# Reading an antibody interface with a DUF4406 protein

The target is a DUF4406 domain-containing protein, and the sequence used here may cover just one domain of it.

Target sequence: MNRIYIAGPMSGVPGLNYPEFNSVAKGLRELGYHVENPAENTPPTCGSWEGYMRLAVAQLVTCDEIHMLRGWRQSRGALVEHRLAVDLGLLVSGAPA

The binder is an antibody Fv with a heavy chain (HC) and a light chain (LC), each numbered sequentially.

Starting design: VH: QVQLVQSGAEVKKPGASVKVSCKAFGYTFTDSVIHWVRQAPGQGLEWVGWINPYNGNTRYAQKFQGRVTMTRDTSISTAYMELSRLRSDDTAVYYCARNRLYEGSKFDSWGQGTMVTVSS VL: DIQMTQSPSSVSASVGDRVTIACQASQYYYGYANWYQQRPGKAPQLLIYADDNLQSGVPSRFSGSGSGTDFTLTINSLQPEDFATYYCQQMYAHRATFGGGTKLEIK

Predicted starting complex, target first:
Amino acid sequence: MNRIYIAGPMSGVPGLNYPEFNSVAKGLRELGYHVENPAENTPPTCGSWEGYMRLAVAQLVTCDEIHMLRGWRQSRGALVEHRLAVDLGLLVSGAPA
Amino acid sequence: QVQLVQSGAEVKKPGASVKVSCKAFGYTFTDSVIHWVRQAPGQGLEWVGWINPYNGNTRYAQKFQGRVTMTRDTSISTAYMELSRLRSDDTAVYYCARNRLYEGSKFDSWGQGTMVTVSS
Amino acid sequence: DIQMTQSPSSVSASVGDRVTIACQASQYYYGYANWYQQRPGKAPQLLIYADDNLQSGVPSRFSGSGSGTDFTLTINSLQPEDFATYYCQQMYAHRATFGGGTKLEIK
């Protein structure tokens, strides 16, 4: 089963953009993916951006693919995740660069 | 300029197999996914599957699972689609299409199509 | 799986007309809608990608929009070269589903 990570903006979006993350995760699971959806993560104890990014990186490196949500270019975290995914040779889908 | 050039038309009998080729020009072959799409005469477009030329990974539409095999030869920048146990309703034009890794999910370049006719 | 229902199946129009073609996903939208033009005997060509982005080299009279499960392609000021068949496509994790097509014919 191919593993796919969902990347996109959370902070500054109503509801942390969880509806968009969860809707995309549902669709990817229907296609047979094992989905790493950061909206389903337990928040890190520290609550910091760095804490969230460590969780994200740990998930991302297990994946074969990354799916980019609308607005990802405006997200500090999603930019980091995208750059790492490209450097690791993951297949990239979703919103254009 | 990006170009996808496909092999010529094929006429086959039911039960045979066909292998269509798609040669890529004007870009780094392993940096894009190659999709296959078919179109029966007078009908719409139907997705068959894709191959990632970098690693050879494939995904097939459920309808074709077990009858289609997609391969590639990176040394000649060529993708292949083989369809086995042909039926008359496999008669169609078969297209290859490029899907860049970084530009989301669009087919930005198409081959010219290969007509496959299955008749007794 | 998601079905893409495209309407109308055909439309007859005159040069200079504005034409709108609709496409509807059977479930909540999970990906992006693309639009292709296919002239008789030719391969499809990309017009609009990711709902509303115009592909390079495509005239600005073409535009796309999308909301939830509903997507549209609009052609403003129809030209003789625009008489073709148009397909919507949903792309999701490199998996594609096409609408049934809309044939645009000259009146």

The site spans a helix face from P19 to L31, strand residues E65, H67 and L91 to S93, and loop residues including Y33, R70 and G94 to P96. Binder residues carry an HC or LC label, and unlabelled residues belong to the target.

All structures and binding effects here are model predictions, so experiments could tell a different story. Each round alters the working design, meaning the best variant so far, and is compared with it.

## Round 1: LC D51N

Problem: LC D51, in CDR-L2, forms a salt bridge with R70. Would asparagine hurt how the binder sticks?

Solution: Yes, it is predicted to hurt badly, and no reliable pose emerges. Asparagine has a similar shape but no charge, suggesting that the charge pairing matters.

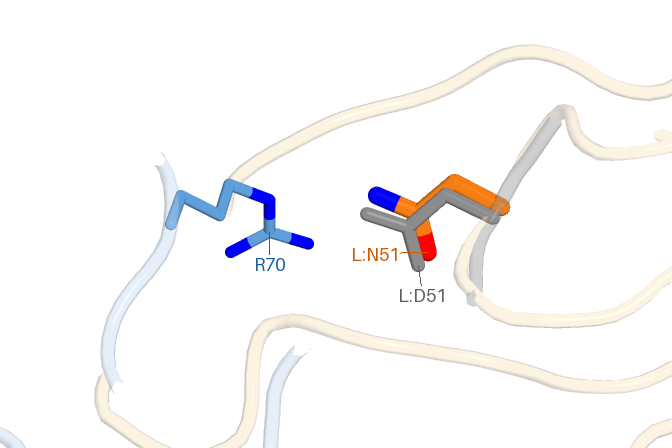
LC D51N overlaid on the earlier pose near R70, with the old side chain gray, the new one orange and target residues blue. These views use one predicted model apiece and draw its polar contacts as dashes; some don't hold up in repeat predictions, and the text doesn't count them.

## Round 2: LC H94G

Problem: LC H94, in CDR-L3, rests against L91 and S93 and hydrogen-bonds to the V92 backbone. Would glycine loosen the binder's grip?

Solution: Yes, predicted binding weakens sharply, leaving the pose uncertain. Without a side chain, glycine probably cannot hold this strand.

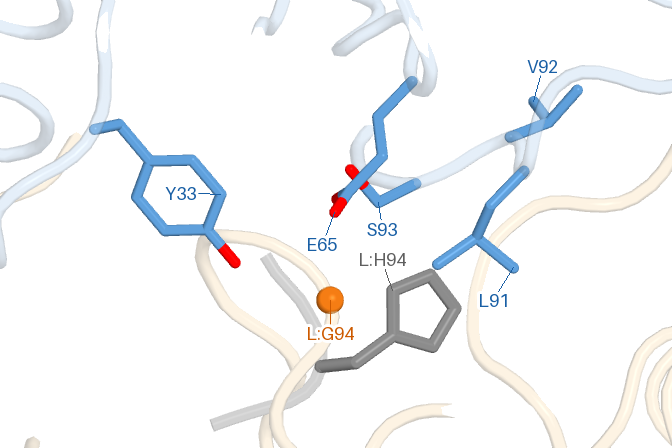
LC H94G with target Y33, E65 and L91 to S93.

## Round 3: HC W50Y and HC S105R

Problem: HC W50, in CDR-H2, leans on L91, while HC S105, in CDR-H3, grazes G94. With tyrosine and arginine respectively, does the binder hold on as well?

Solution: No, its modelled hold is far weaker, with no dependable pose. Either the smaller ring or the bulky positive charge could be responsible.

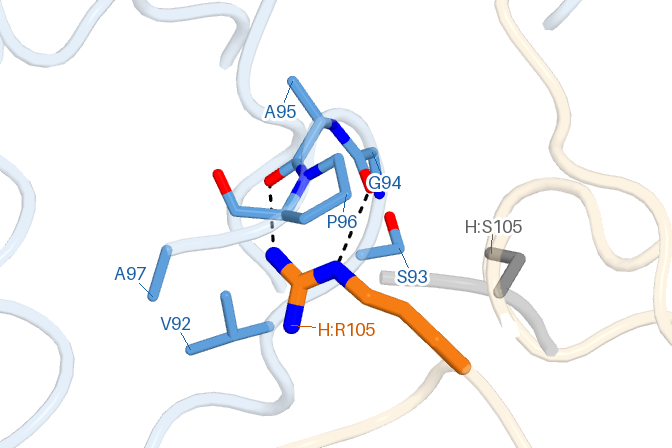
HC S105R beside target V92 to A97.

## Round 4: LC Y32D

Problem: LC Y32, in CDR-L1, lies against R70, G94 and A95 and hydrogen-bonds to the R70 backbone. Does aspartate raise binding?

Solution: It doesn't; predicted binding falls steeply, and the binder cannot be placed reliably. Even near an arginine, a short charged group may be costly to shield from water.

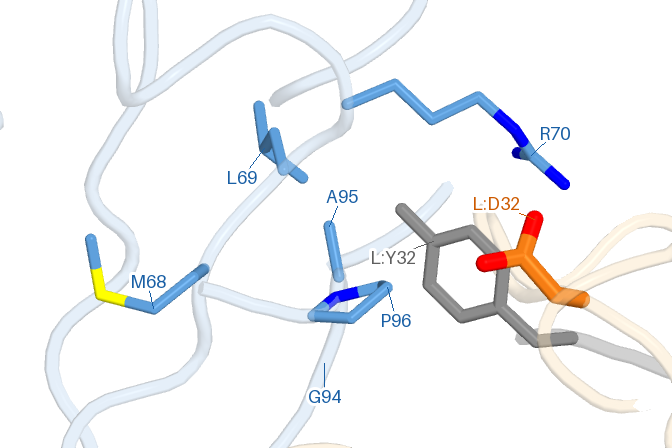
LC Y32D overlaid on the earlier pose near R70, G94 and A95.

## Round 5: LC D51G and LC Y92W

Problem: LC D51 pairs with R70. LC Y92, in CDR-L3, contacts G27, L28 and L31 and hydrogen-bonds to the V24 and L28 backbones. Would glycine and tryptophan, respectively, hurt binding?

Solution: Yes, the expected loss is large, and the pose is unresolved. Removing the charge could be enough, as in round 1, so tryptophan's own effect is unknown.

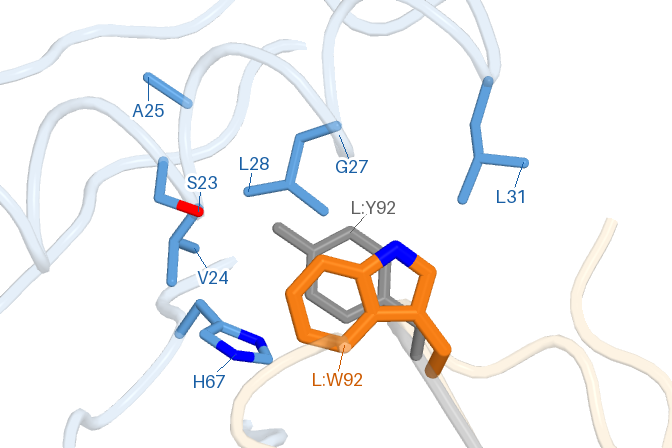
LC Y92W among target V24, G27, L28, L31 and H67.

## Round 6: HC G104D and LC Y92D

Problem: HC G104, in CDR-H3, brushes S93 and G94, while LC Y92 sits on the helix. Would aspartate at both weaken the grip?

Solution: Yes, the predicted grip is much weaker, with no credible pose. A charge probably suits the helix's leucines poorly, though either substitution could be at fault.

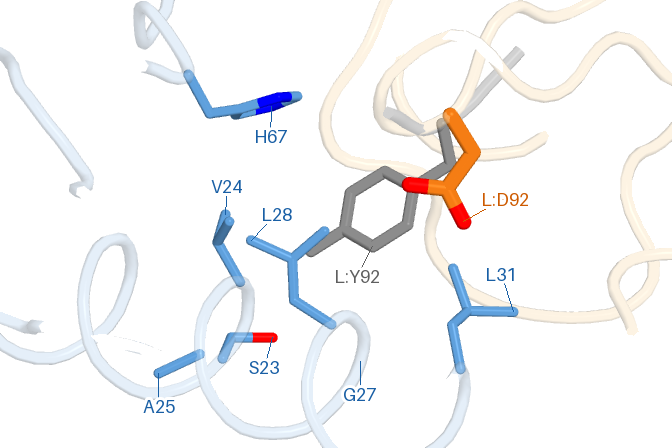
LC Y92D among target V24, G27, L28, L31 and H67.

## Round 7: LC Y92F

Problem: Phenylalanine keeps the ring of LC Y92 but lacks the hydroxyl that bonds to the helix backbone. Does this variant hold on as well?

Solution: Yes, and it is predicted to hold far better, becoming the working design. The ring keeps G27, L28 and L31 and adds V24 and H67. Elsewhere, HC Y102 gains G89 and V92, while HC V33 loses L91. A fully nonpolar ring probably settles more snugly into this greasy patch.

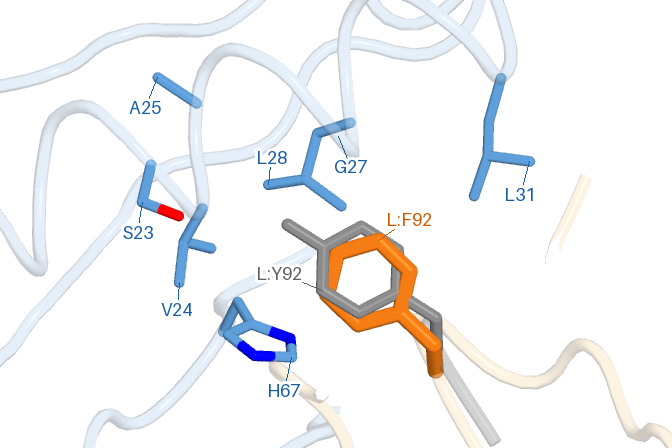
LC Y92F among target V24, G27, L28, L31 and H67.

## Round 8: LC A93R

Problem: LC A93, in CDR-L3, tucks against Y33. Does arginine raise binding?

Solution: It doesn't; computed binding drops heavily, and no clear pose remains. A long, charged side chain may not fit where a methyl group does.

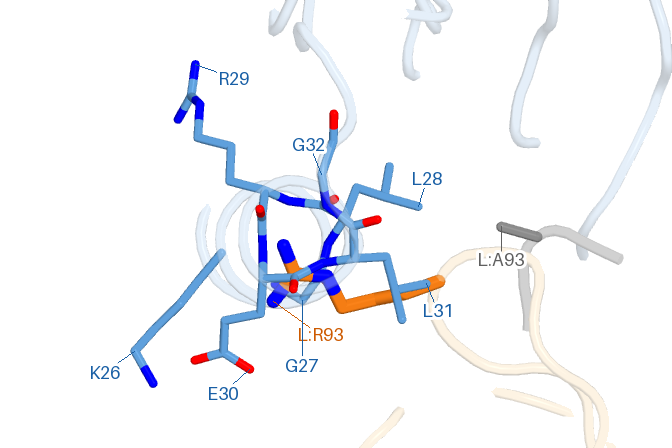
LC A93R overlaid on the earlier pose beside target K26 to G32.

## Round 9: HC Y102L

Problem: HC Y102, in CDR-H3, covers V86, G89 and V92. Would leucine hurt how the binder sticks?

Solution: Yes, it is predicted to hurt. Leucine reaches only V86, and HC L101 loses its backbone hydrogen bond with V92. The broader ring likely helps seat the loop.

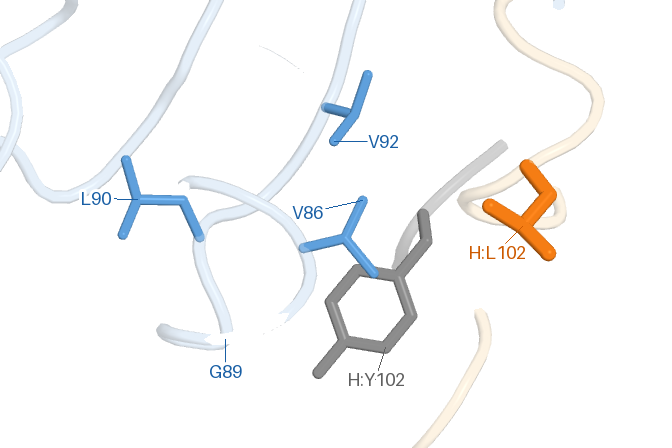
HC Y102L with target V86, G89, L90 and V92.

## Round 10: HC E103K

Problem: HC E103, also in CDR-H3, rests on P96. Would lysine weaken the grip?

Solution: Yes, modelled binding weakens. Lysine only skims P96, and HC Y102 loses G89 and V92, suggesting that the charge reversal shifts the loop.

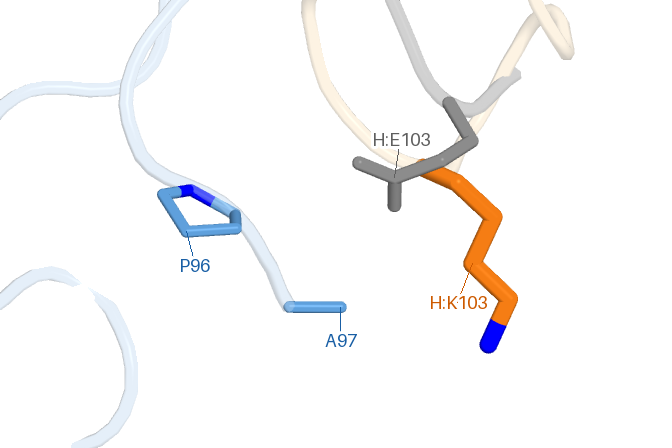
HC E103K near target P96 and A97.

## Round 11: LC Y28E and LC Y32I

Problem: In CDR-L1, LC Y28 grazes S23, while LC Y32 contacts R70, G94 and A95. With glutamate and isoleucine respectively, does the binder hold on as well?

Solution: Yes, and its predicted hold improves, so both substitutions carry forward. LC E28 makes a backbone hydrogen bond to S23, and LC Y30 gains contact with V24. LC I32 only brushes the old partners and loses the hydrogen bond to R70. The loop may sit better against the helix, but neither substitution can be credited alone.

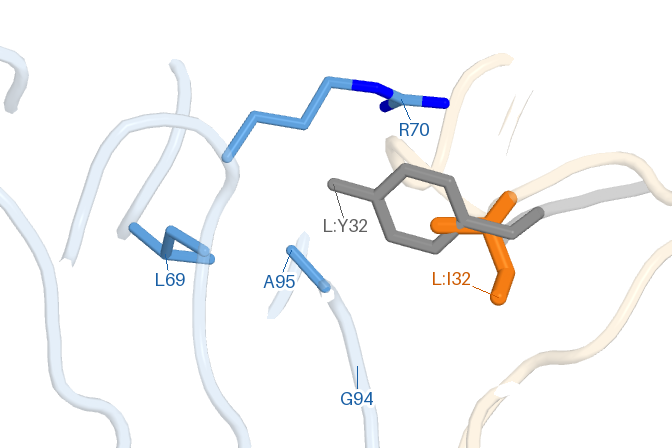
LC Y32I with target L69, R70, G94 and A95.

## Round 12: LC F92D

Problem: LC F92 nestles among V24, G27, L28, L31 and H67. Does aspartate raise binding?

Solution: It doesn't; predicted binding is far lower, with no trustworthy pose. This time aspartate is tested alone, supporting the idea that the patch prefers a nonpolar ring to a charge.

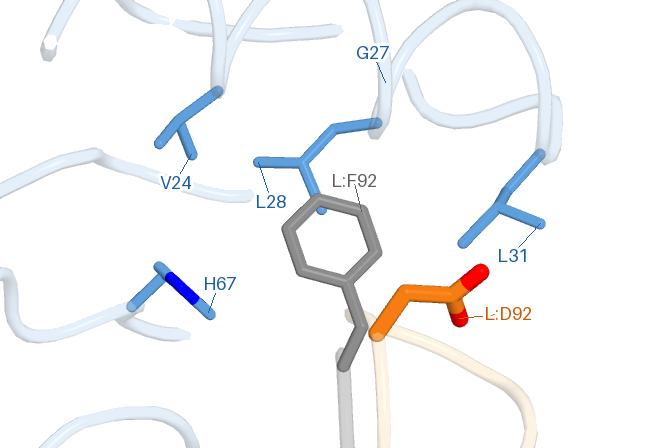
LC F92D overlaid on the earlier pose near V24, G27, L28, L31 and H67.

## Round 13: HC E103W and LC A93N

Problem: HC E103 touches P96, and LC A93 touches Y33. Would tryptophan and asparagine, respectively, hurt binding?

Solution: Yes, they are expected to hurt greatly, and the binder's placement is uncertain. Both add bulk, so crowding at either position is plausible.

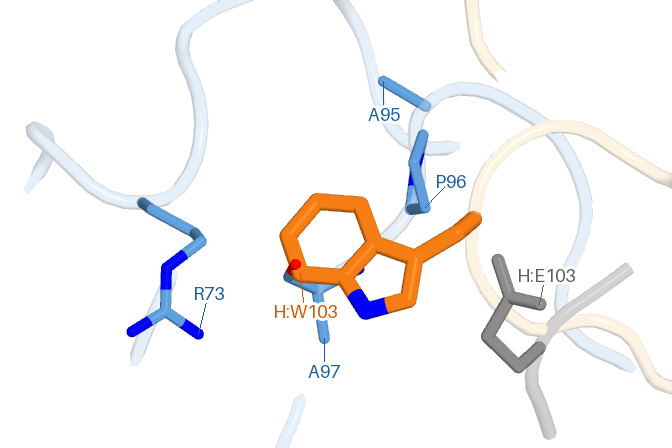
HC E103W overlaid on the earlier pose near R73 and A95 to A97.

## Round 14: HC R59Y

Problem: In the working design, HC R59 of CDR-H2 forms a salt bridge with E65. Would tyrosine loosen the grip?

Solution: Yes, computed binding weakens. Tyrosine hardly reaches L31, and HC Y102 loses V92. The missing charge pair is the likeliest cause.

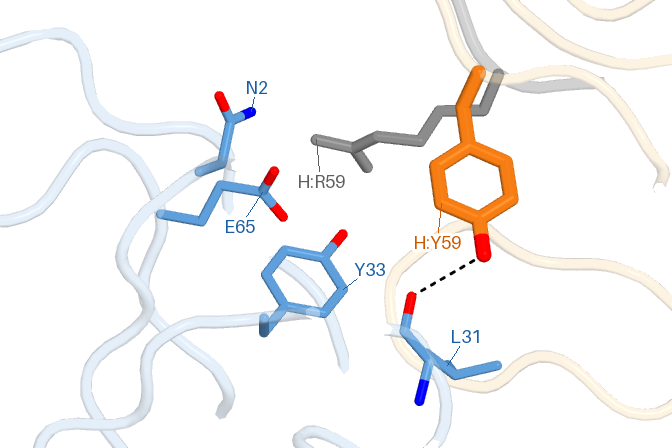
HC R59Y with target N2, L31, Y33 and E65.

## Round 15: LC Y30D and LC R95D

Problem: LC Y30, in CDR-L1, lies across E20, S23 and V24, with a backbone hydrogen bond to R70. LC R95, in CDR-L3, leans on L31. With aspartate at both, does the binder hold on as well?

Solution: No, its predicted hold is far weaker. LC D30 keeps V24 and forms a salt bridge with R70 but sits near the negative E20, while LC D95 scarcely meets L31. HC R59 trades E65 for the L31 backbone, and CDR-H3 loses contacts with G89 and V92, although HC V33 regains L91. Repulsion and lost packing may outweigh the gains, with each substitution's share unknown.

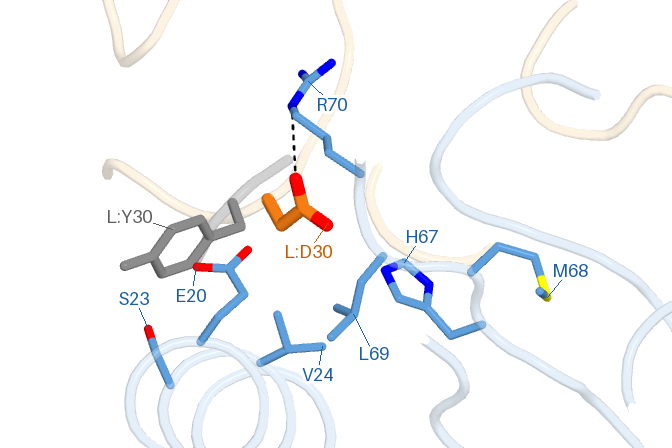
LC Y30D with target E20, S23, V24 and R70.

## Round 16: HC S105E

Problem: HC S105 now sits against P96. Does glutamate raise binding?

Solution: It does in the prediction, and it joins the working design. Glutamate lies along S93 and hydrogen-bonds to the G94 backbone. HC Y102 gains a hydrogen bond to the L90 backbone but loses G89, and HC L101 releases L91 and V92. The longer side chain probably reaches a backbone NH that serine cannot.

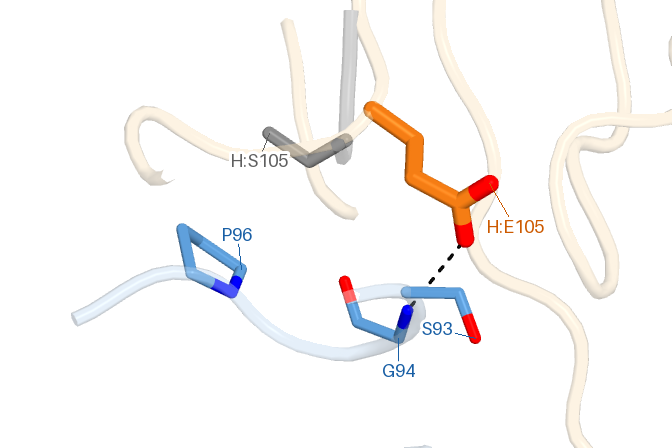
HC S105E with target S93, G94 and P96.

## Round 17: HC E105L

Problem: HC E105 engages S93 and the G94 backbone. Would leucine hurt how the binder sticks?

Solution: Yes, the predicted loss is large. Leucine rests on P96 instead, and the hydrogen bonds from HC Y102 to L90 and LC Y30 to R70 disappear. Nonpolar contact apparently cannot replace glutamate's backbone bond.

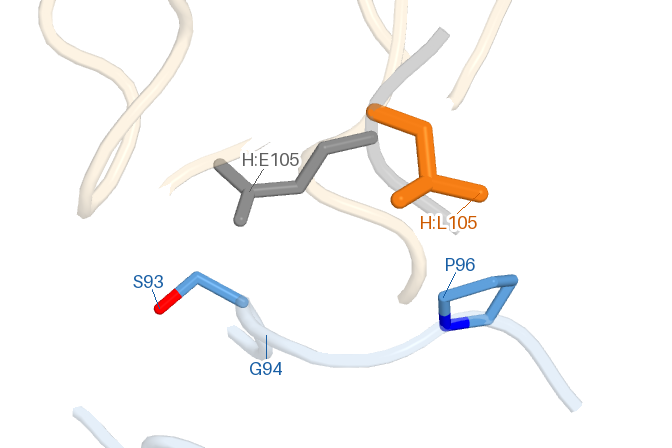
HC E105L with target S93, G94 and P96.

## The final design

The best design comes from round 16 and carries HC S105E, LC Y28E, LC Y32I and LC Y92F. It is predicted to bind far better than the start, with a confidently modelled interface.

Final design: VH: QVQLVQSGAEVKKPGASVKVSCKAFGYTFTDSVIHWVRQAPGQGLEWVGWINPYNGNTRYAQKFQGRVTMTRDTSISTAYMELSRLRSDDTAVYYCARNRLYEGEKFDSWGQGTMVTVSS VL: DIQMTQSPSSVSASVGDRVTIACQASQEYYGIANWYQQRPGKAPQLLIYADDNLQSGVPSRFSGSGSGTDFTLTINSLQPEDFATYYCQQMFAHRATFGGGTKLEIK

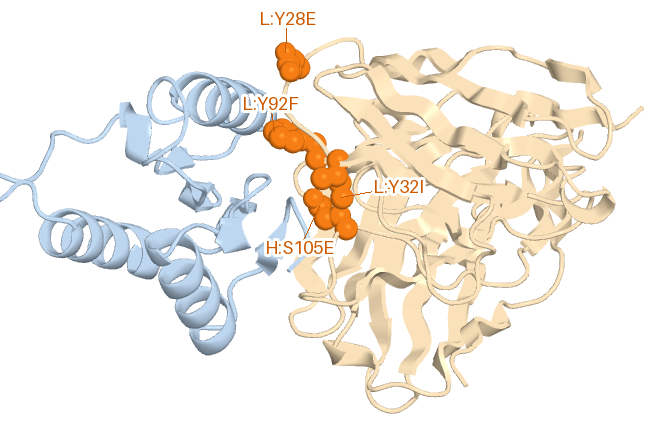
The final complex, with the target pale blue, the binder pale orange and side chains that differ from the start as orange spheres.

## What this target wants

The predictions favor a nonpolar ring at LC 92 against the helix, a small residue at LC 93 beside Y33, and histidine at LC 94 along the strand. They also favor complementary charges: an acid at LC 51 for R70 and arginine at HC 59 for E65. In CDR-H3, they prefer tyrosine at HC 102, glutamate over lysine at HC 103, and glutamate at HC 105 to meet the G94 backbone. Keeping tyrosine at LC 30 looks sensible, though that evidence comes from a paired substitution.

By the same predictions, it is best to avoid breaking either salt bridge, placing aspartate at LC 32 or LC 92, crowding LC 93, or putting leucine at HC 102 or HC 105.